Student: This site on a DUF3158 family protein mixes greasy side chains with positively charged arginines and an exposed strand edge. How can a nanobody cover the greasy parts while giving the polar groups partners?

Target sequence: MLAQAGTYPFRLLPIQLAQQTTGAGTVFLRWRRQDRSAMGVALWQELMESPATPDTLIDDLFAMEVQRVVLNMQISLLHTLGRQAVDCASKLDQAHAVYQRRSGTAASQPGSNGAAHT

Starting nanobody: QVQLAETGGGLVQPGGARTLSCAASESILSLYAIGWYRQAPGKPRELVAEIFDDGALRYGDSLKGRFTISRDNAANTVNLQMNNLAPEDTALYYCNAALLTGIIFQDYWGQGTQVTVSS

Modelled complex:
């Protein structure tokens, strides 16, 4: 009964791995039912623990959960890096402004962009 | 990015019929699924009907055979024929498209079109 991962009909799976966007605009991956009636890793755990789930599907379901965990960690890291880059740019703009005021140099300063990210 | 536009909503008398249409900005054949959800005031959004890329159909449990989904590949639209409408069918009807990339689903939603069954 097992379909290979590349040919498995996703409609036969009762749960799906889907993108979600938080209120802050951050994207992350979450398990959901096909009809969107429920969400969460508990759906995956119940499917893995059910004796009705074919043994030959277990490796694929596990690999999908590994991908969800790793990708969500990577997304979180990229978001944090972006915030830190914005903070760094803001501090450099402030330092440059102080330097320009002391030196009297013509205004070639970059505009402030410290509020625009995340 | 898939943009969806619903048309066909409005006021209808009990027992009446209505066809909703959803136009998509991308080929509907390139989507995993496209279809309709509805949300009545104070209730959660529920599946009405969807059609999959291979033509398979799925309907919500509460429709009792009164609704039919079809697609028009030439027009790139998905249509919902609703018959024998009752006040319980009053809801905001949303077009939904599901894109599958690898193993990850992404949803796109229309703005919704209101269907009101009144008398």
């Amino acid at each position: 009964m097992l379909a290979q991962a590349g040919t498995y009909p996703f409609r036969l799976l009762p749960i799906q791995l889907a993108q979600q966007t938080t209120g802050a605009g951050t994207v992350f991956l979450r398990w959901r039912r096909q009809d969107r009636s429920a969400m969460g890793v508990a759906l995956w755990q119940e499917l893995m623990e059910s004796p009705a789930t074919p043994d030959t599907l277990i490796d694929d379901l596990f690999a999908m959960e590994v991908q969800r965990v790793v990708l969500n960690m990577q997304i979180s890291l990229l978001h944090t890096l972006g915030r830190q880059a914005v903070d760094c740019a803001s501090k450099l703009d402030q330092a440059h402004a102080v330097y320009q005021r002391r030196s009297g140099t013509a205004a070639s300063q970059p505009g402030s962009n410290g509020a625009a990210h995340t | 990015q898939v943009q969806l536009a619903e048309t066909g909503g409005g006021l209808v008398q009990p027992g009446g019929a209505r066809t909703l249409s959803c136009a998509a900005s991308e080929s509907i054949l390139s989507l995993y699924a496209i279809g309709w959800y509805r949300q009545a005031p104070g209730k959660p959004r529920e599946l009405v009907a969807e059609i999959f890329d291979d033509g398979a159909l799925r309907y919500g449990d509460s429709l009792k055979g009164r609704f039919t989904i079809s697609r028009d590949n030439a027009a790139n639209t998905v249509n919902l024929q609703m018959n024998n409408l009752a006040p319980e069918d009053t809801a905001l009807y949303y077009c939904n498209a599901a894109l599958l990339t690898g193993i990850i689903f992404q949803d796109y939603w229309g703005q919704g079109t209101q269907v009101t069954v009144s008398s």

Tutor: At the start, the nanobody's CDR3 loop pairs backbones with target L17 and Q19 and helps cover target F10, while its aspartates meet target R11, R32 and R36. All structures and binding effects here are computed and would need experimental confirmation. Numbering is sequential along each chain, not by an antibody scheme. Replacements are always in the nanobody, and the template is the best design so far.

Student: In CDR2, D54 forms a salt bridge with target R11. In CDR3, L100 rests on target F10 and Q106 grazes Q19. Is D54→N + L100→R + Q106→M a predicted improvement?

Tutor: No, a large regression, with no reliable docking. Removing an acid and putting a charge against a ring could both hurt.

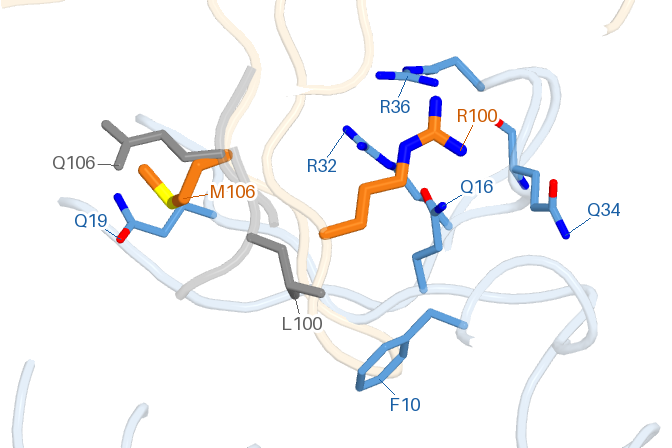
Q106→M and L100→R overlaid on the template's pose near target F10 and Q19, with old side chains gray, new ones orange and target residues blue. Dashes in these pictures mark polar contacts in a single prediction; the text counts only contacts that most of the models share.

Student: F52 in CDR2 lies against target R11, L100 against F10, and I104 in CDR3 against L29. What does F52→L + L100→Y + I104→F do?

Tutor: Predicted binding becomes much weaker, and the placement is uncertain. The added rings may not fit, or R11 may miss its aromatic partner.

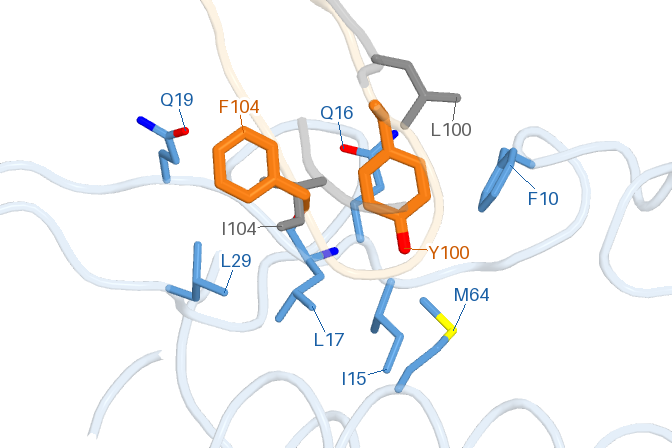
I104→F and L100→Y overlaid on the template's pose near target F10 and L29.

Student: R58 in CDR2 hydrogen-bonds to target Q34. In CDR3, I103 touches target F10, L17 and Q67, while F105 touches F10, Q16 and A18 and makes the backbone pairing. Does R58→G + I103→F + F105→R weaken the modelled binding?

Tutor: Yes, severely, and no convincing complex forms. Arginine may be a poor substitute for a ring on that partly greasy surface.

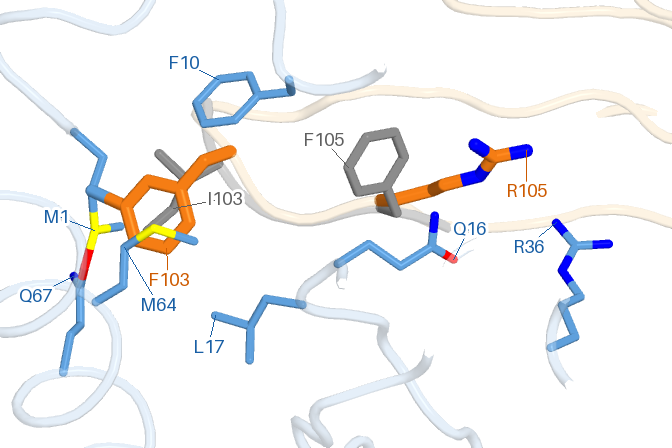
F105→R and I103→F near target F10, Q16 and L17.

Student: Neither L31 in CDR1 nor D53 in CDR2 steadily touches the target. Does L31→F + D53→N leave predicted binding intact?

Tutor: Yes, and improves it, so this becomes the template. Neither new residue makes steady contact, so the contacts don't explain the gain.

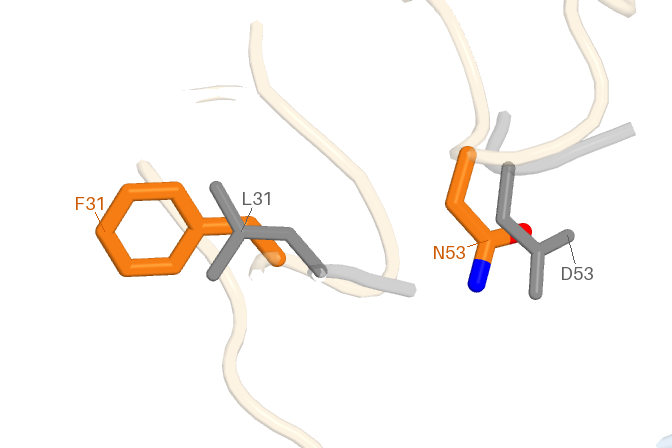
D53→N and L31→F, with no target residue close enough to draw.

Student: Y32 in CDR1 rests on target F10 and hydrogen-bonds to the backbone of R11, whose side chain meets our F52. Is Y32→H + F52→S an improvement?

Tutor: No, a predicted regression. H32 touches and hydrogen-bonds to R11 but leaves F10, S52 hardly reaches R11, and our R58 loses its bond to Q34. Smaller side chains probably cover this patch less well.

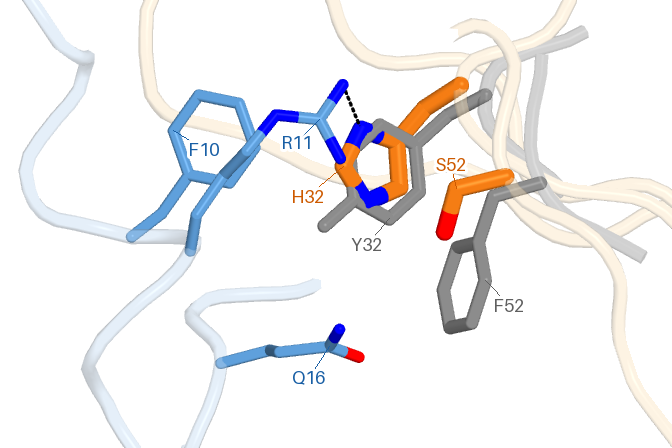
Y32→H and F52→S near target F10 and R11.

Student: Y32 has those same contacts, and N96 in CDR3 hydrogen-bonds to target R36. What follows from Y32→S + N96→R?

Tutor: Much weaker predicted binding, without a dependable pose. Serine would uncover F10, and the new arginine could repel R36.

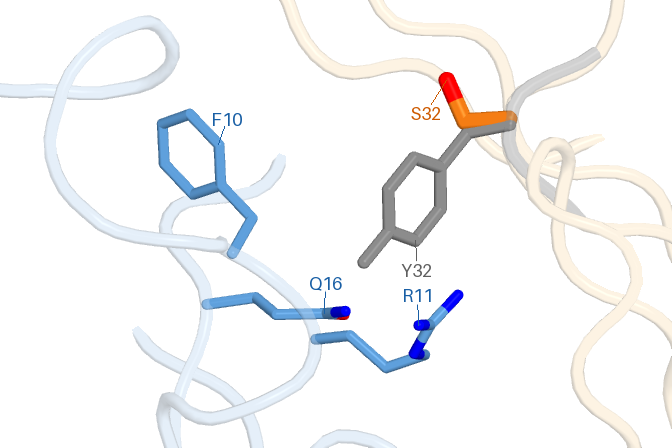
Y32→S overlaid on the template's pose near target F10 and R11.

Student: Y32 still meets target F10 and R11. R58 bonds to Q34 but sits near the like-charged R36, and I103 touches F10 and Q67. Does Y32→Q + R58→P + I103→V weaken binding?

Tutor: Yes, greatly, in the prediction, and the docking is doubtful. Two residues covering F10 change together, and proline may distort its strand.

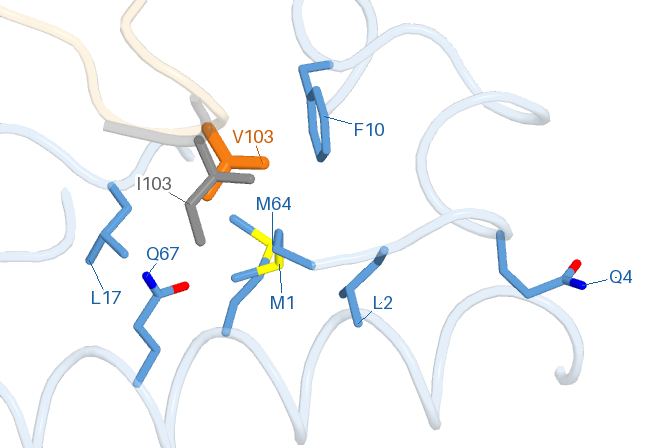
I103→V near target F10, L17 and Q67.

Student: S30 in CDR1 has no steady contact, A56 in CDR2 skims target R11, and A98 in CDR3 skims R36. Does S30→N + A56→D + A98→Q leave binding intact?

Tutor: Yes, predicted binding is essentially untouched, and the template stays. D56 gains a salt bridge with R11, and Q98 brushes Q16, R32 and R36. Our Y32 loses its backbone bond to R11, which may offset the gain.

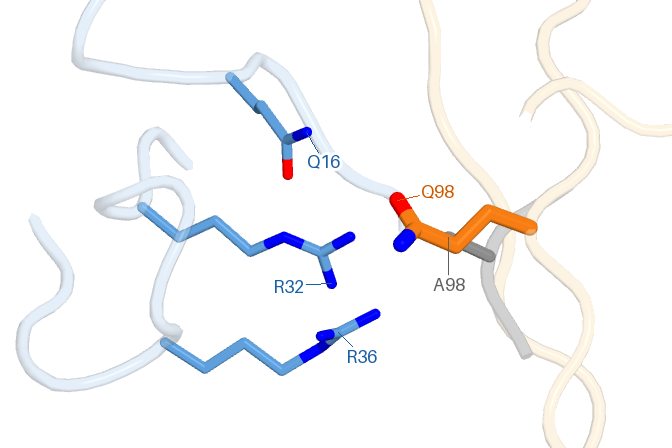
A98→Q near target Q16, R32 and R36.

Student: A98 skims target R36, L100 rests on F10, and I104 lies against Q19 and L29. Is A98→M + L100→Y + I104→V an improvement?

Tutor: No, a large predicted regression, with no settled pose. Both variants carrying Y100 fare badly, hinting at crowding beside F10, though neither isolates it.

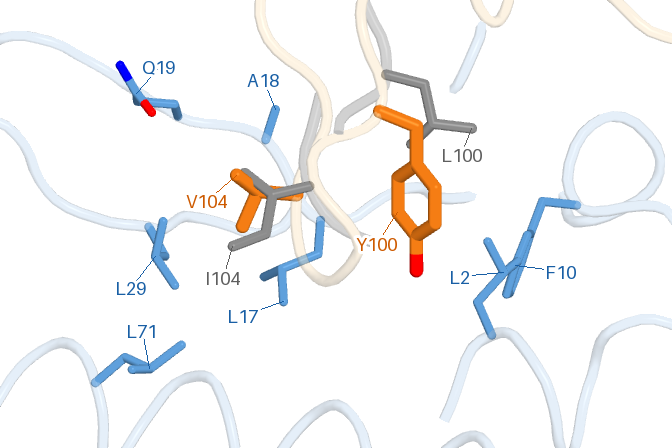
I104→V and L100→Y near target F10, Q19 and L29.

Student: A56 and A98 only graze target R11 and R36, and L99 in CDR3 has no steady contact. What does A56→G + A98→E + L99→S do?

Tutor: Binding is predicted to become far weaker, and the placement is unreliable. Glutamate looks suited to the nearby arginines, so contacts offer little explanation. Perhaps L99 supports the loop's shape.

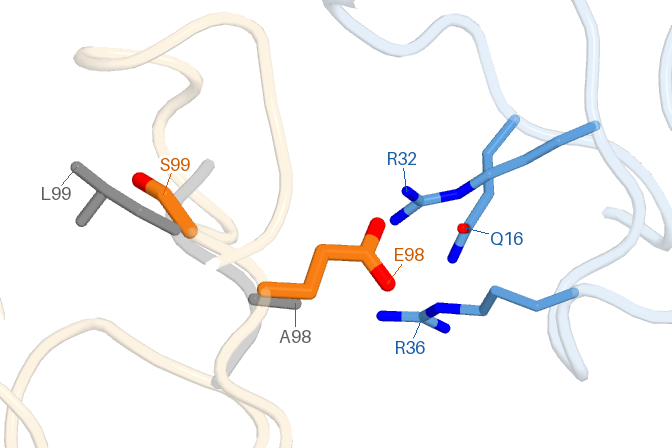
A98→E and L99→S overlaid on the template's pose near target Q16, R32 and R36.

Student: A98 grazes target R36, I103 touches F10 and Q67, and F105 covers F10, Q16 and A18. Does A98→Q + I103→W + F105→V weaken binding?

Tutor: No, the prediction strengthens, and this is the new template. W103 keeps F10 and Q67 and adds target A63 and M64. V105 keeps Q16 and the backbone pairing, Q98 makes only light contacts, and our R58 loses its bond to Q34. The broad tryptophan ring against the helix plausibly helps, though three things change together.

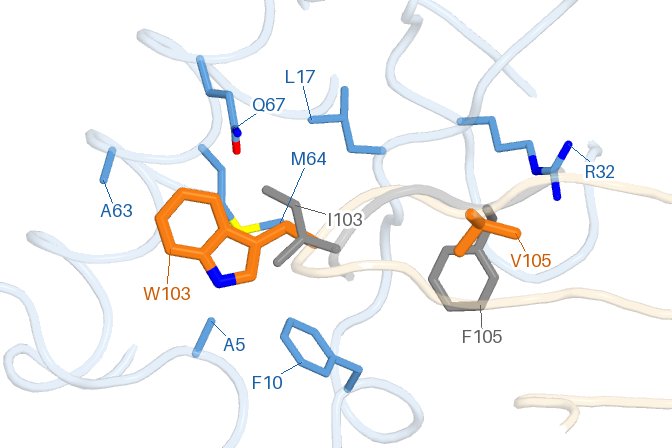
I103→W and F105→V near target F10, A63, M64 and Q67.

Student: D54 lies against target R11 in a salt bridge, R58 now just brushes Q34, and N96 bonds to R36. Does D54→E + R58→Y + N96→E leave binding intact?

Tutor: No, it badly impairs predicted binding. E54 keeps the bridge but loses the close fit, Y58 has no steady contact, and E96 bridges to R36. An extra salt bridge is no guarantee, perhaps because longer acids fit poorly here.

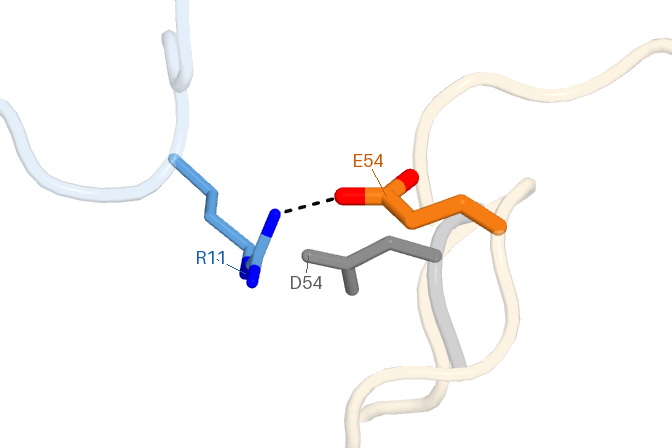
D54→E beside target R11.

Student: V105 touches target Q16 and pairs with the strand, while D107 in CDR3 bridges to R32 and R36. Is V105→L + D107→I an improvement?

Tutor: No, a steep predicted regression, with no trustworthy docking. Isoleucine cannot balance those arginines, which is the likelier cause.

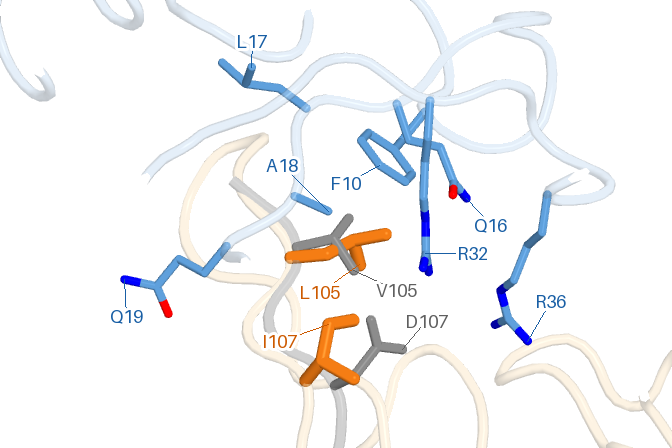
V105→L and D107→I near target Q16, R32 and R36.

Student: S30 makes no steady contact, L100 rests on target F10, and V105 touches Q16. What comes of S30→N + L100→V + V105→F?

Tutor: Predicted binding becomes stronger, and this takes over as the template. V100 still touches F10, F105 regains F10 and A18, and N30 has no steady partner. Our Q98 now hydrogen-bonds to target R32, and W103 reaches Y8. Restoring the ring beside a smaller neighbour may give a snugger fit around F10.

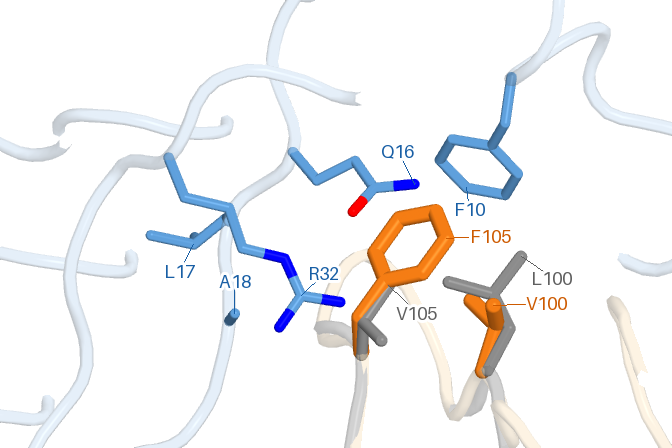
V105→F and L100→V near target F10, Q16 and A18.

Student: Q98 bonds to target Q16 and R32, W103 spans Y8, F10, D60 and M64, and F105 covers F10, Q16 and A18. Does Q98→D + W103→I + F105→Y weaken the modelled binding?

Tutor: Yes, sharply. D98 bridges to R32 and R36, but I103 sits against A5, L17 and Q67 instead. Our positions 32, 100, 103 and 105 all lose F10, and the new bridges apparently cannot pay for that.

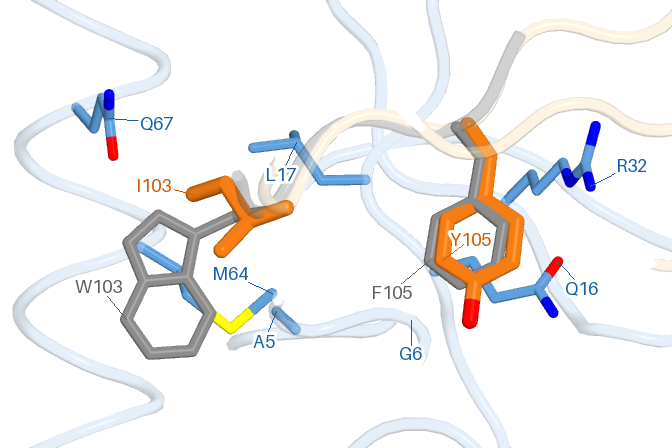
F105→Y and W103→I near target A5, Q16, L17 and Q67.

Student: Y32 touches target F10 and R11 and bonds to the R11 backbone, F52 lies against R11, and D107 bridges to R32 and R36. Does Y32→F + F52→L + D107→P leave binding intact?

Tutor: No, predicted binding suffers heavily, and the pose is uncertain. A hydroxyl, a ring and a charge disappear together, and any could matter.

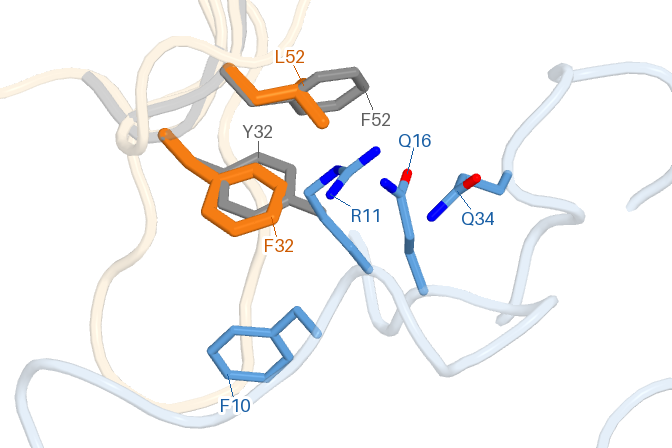
Y32→F and F52→L overlaid on the template's pose near target F10 and R11.

Student: R58 bonds to target Q34 in this template, and F105 covers F10, Q16 and A18. Is R58→T + F105→R an improvement?

Tutor: No, a large predicted regression. T58 loses contact. R105 keeps the backbone pairing, F10 and Q16, but our N96 and Q98 lose their hydrogen bonds to the target. A positive charge near target R32 may disturb that network.

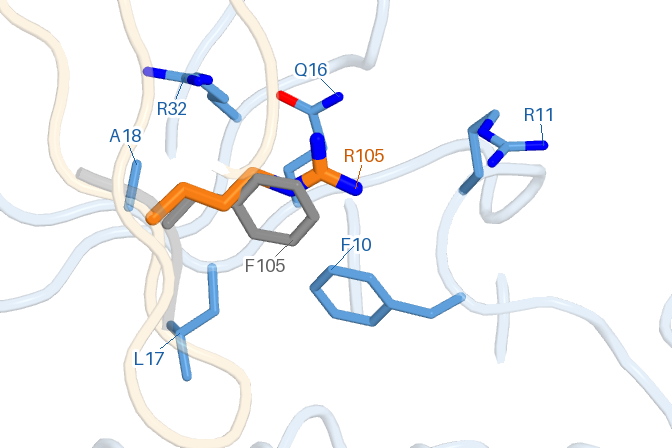
F105→R near target F10, Q16 and R32.

Student: F52 lies against target R11, N96 bonds to R36, and F105 covers F10, Q16 and A18. What is the effect of F52→W + N96→M + F105→W?

Tutor: Predicted binding becomes much weaker. W52 adds contact with Q34 and W105 with L17, but M96 only grazes R36, and our Q98 loses its bond to R32. Extra bulk seems not to replace polar partners.

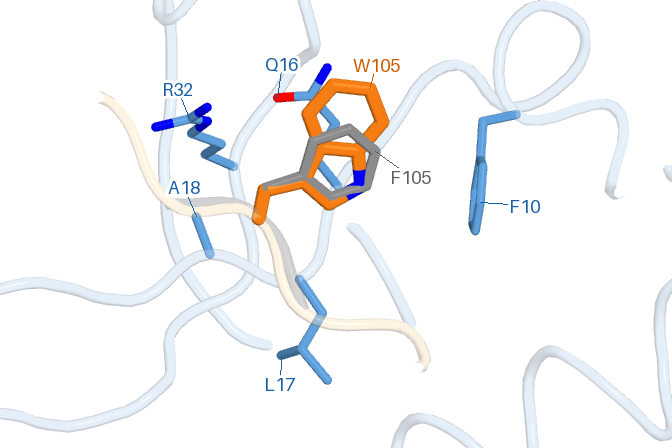
F105→W near target F10, Q16, L17 and A18.

Student: V100 rests on target F10, and W103 spans Y8, F10, D60 and M64. Does V100→L + W103→I weaken binding?

Tutor: Yes, it does in the prediction. Both new residues touch F10, and I103 also meets L2, L17, M64 and Q67, but Y8 and D60 are lost. The valine and tryptophan pair probably fits better, though their shares cannot be separated.

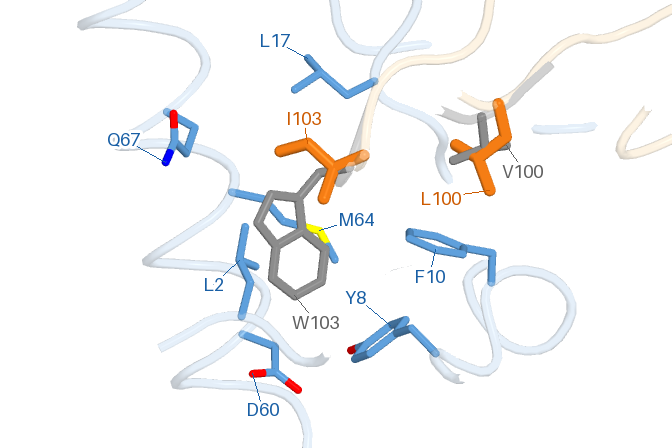
W103→I and V100→L near target Y8, F10, D60 and M64.

Student: Which design comes out best?

Tutor: The one carrying S30→N + L31→F + D53→N + A98→Q + L100→V + I103→W. Its predicted binding is far better than the start's, with a confidently modelled interface.

Final nanobody: QVQLAETGGGLVQPGGARTLSCAASESILNFYAIGWYRQAPGKPRELVAEIFNDGALRYGDSLKGRFTISRDNAANTVNLQMNNLAPEDTALYYCNAQLVTGWIFQDYWGQGTQVTVSS

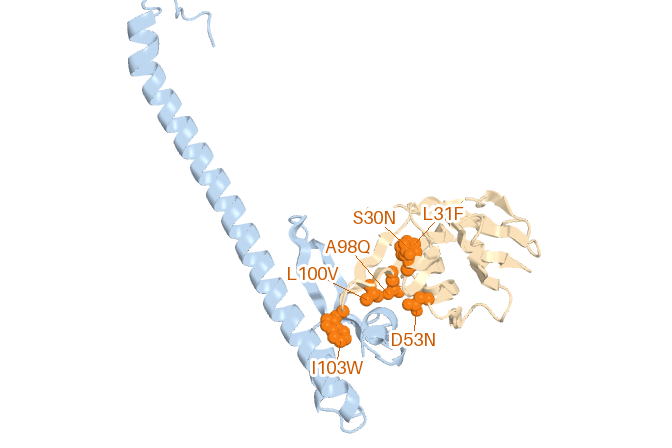
The final complex, with the target pale blue, the nanobody pale orange and side chains that differ from the start as orange spheres.

Student: What does this target want from a binder?

Tutor: The predictions favor surrounding target F10 with the nanobody's Y32, a compact V100, a broad W103 reaching the helix, and F105. Position 105 also pairs backbones with target L17 and Q19, while I104 covers L29. Target R11 suits an aromatic at 52 and a short acid at 54. Target R32 and R36 suit D107, supported by neutral hydrogen bonders at Y37, N96 and Q98, and our R58 serves target Q34.

The predictions disfavor variants with arginine at 96, 100 or 105, tyrosine at 100, or the loss of Y32, F52 or D107. Added acids bring no predicted gain, even when they form salt bridges. Since the replacements come in groups, these preferences are inferences about each position.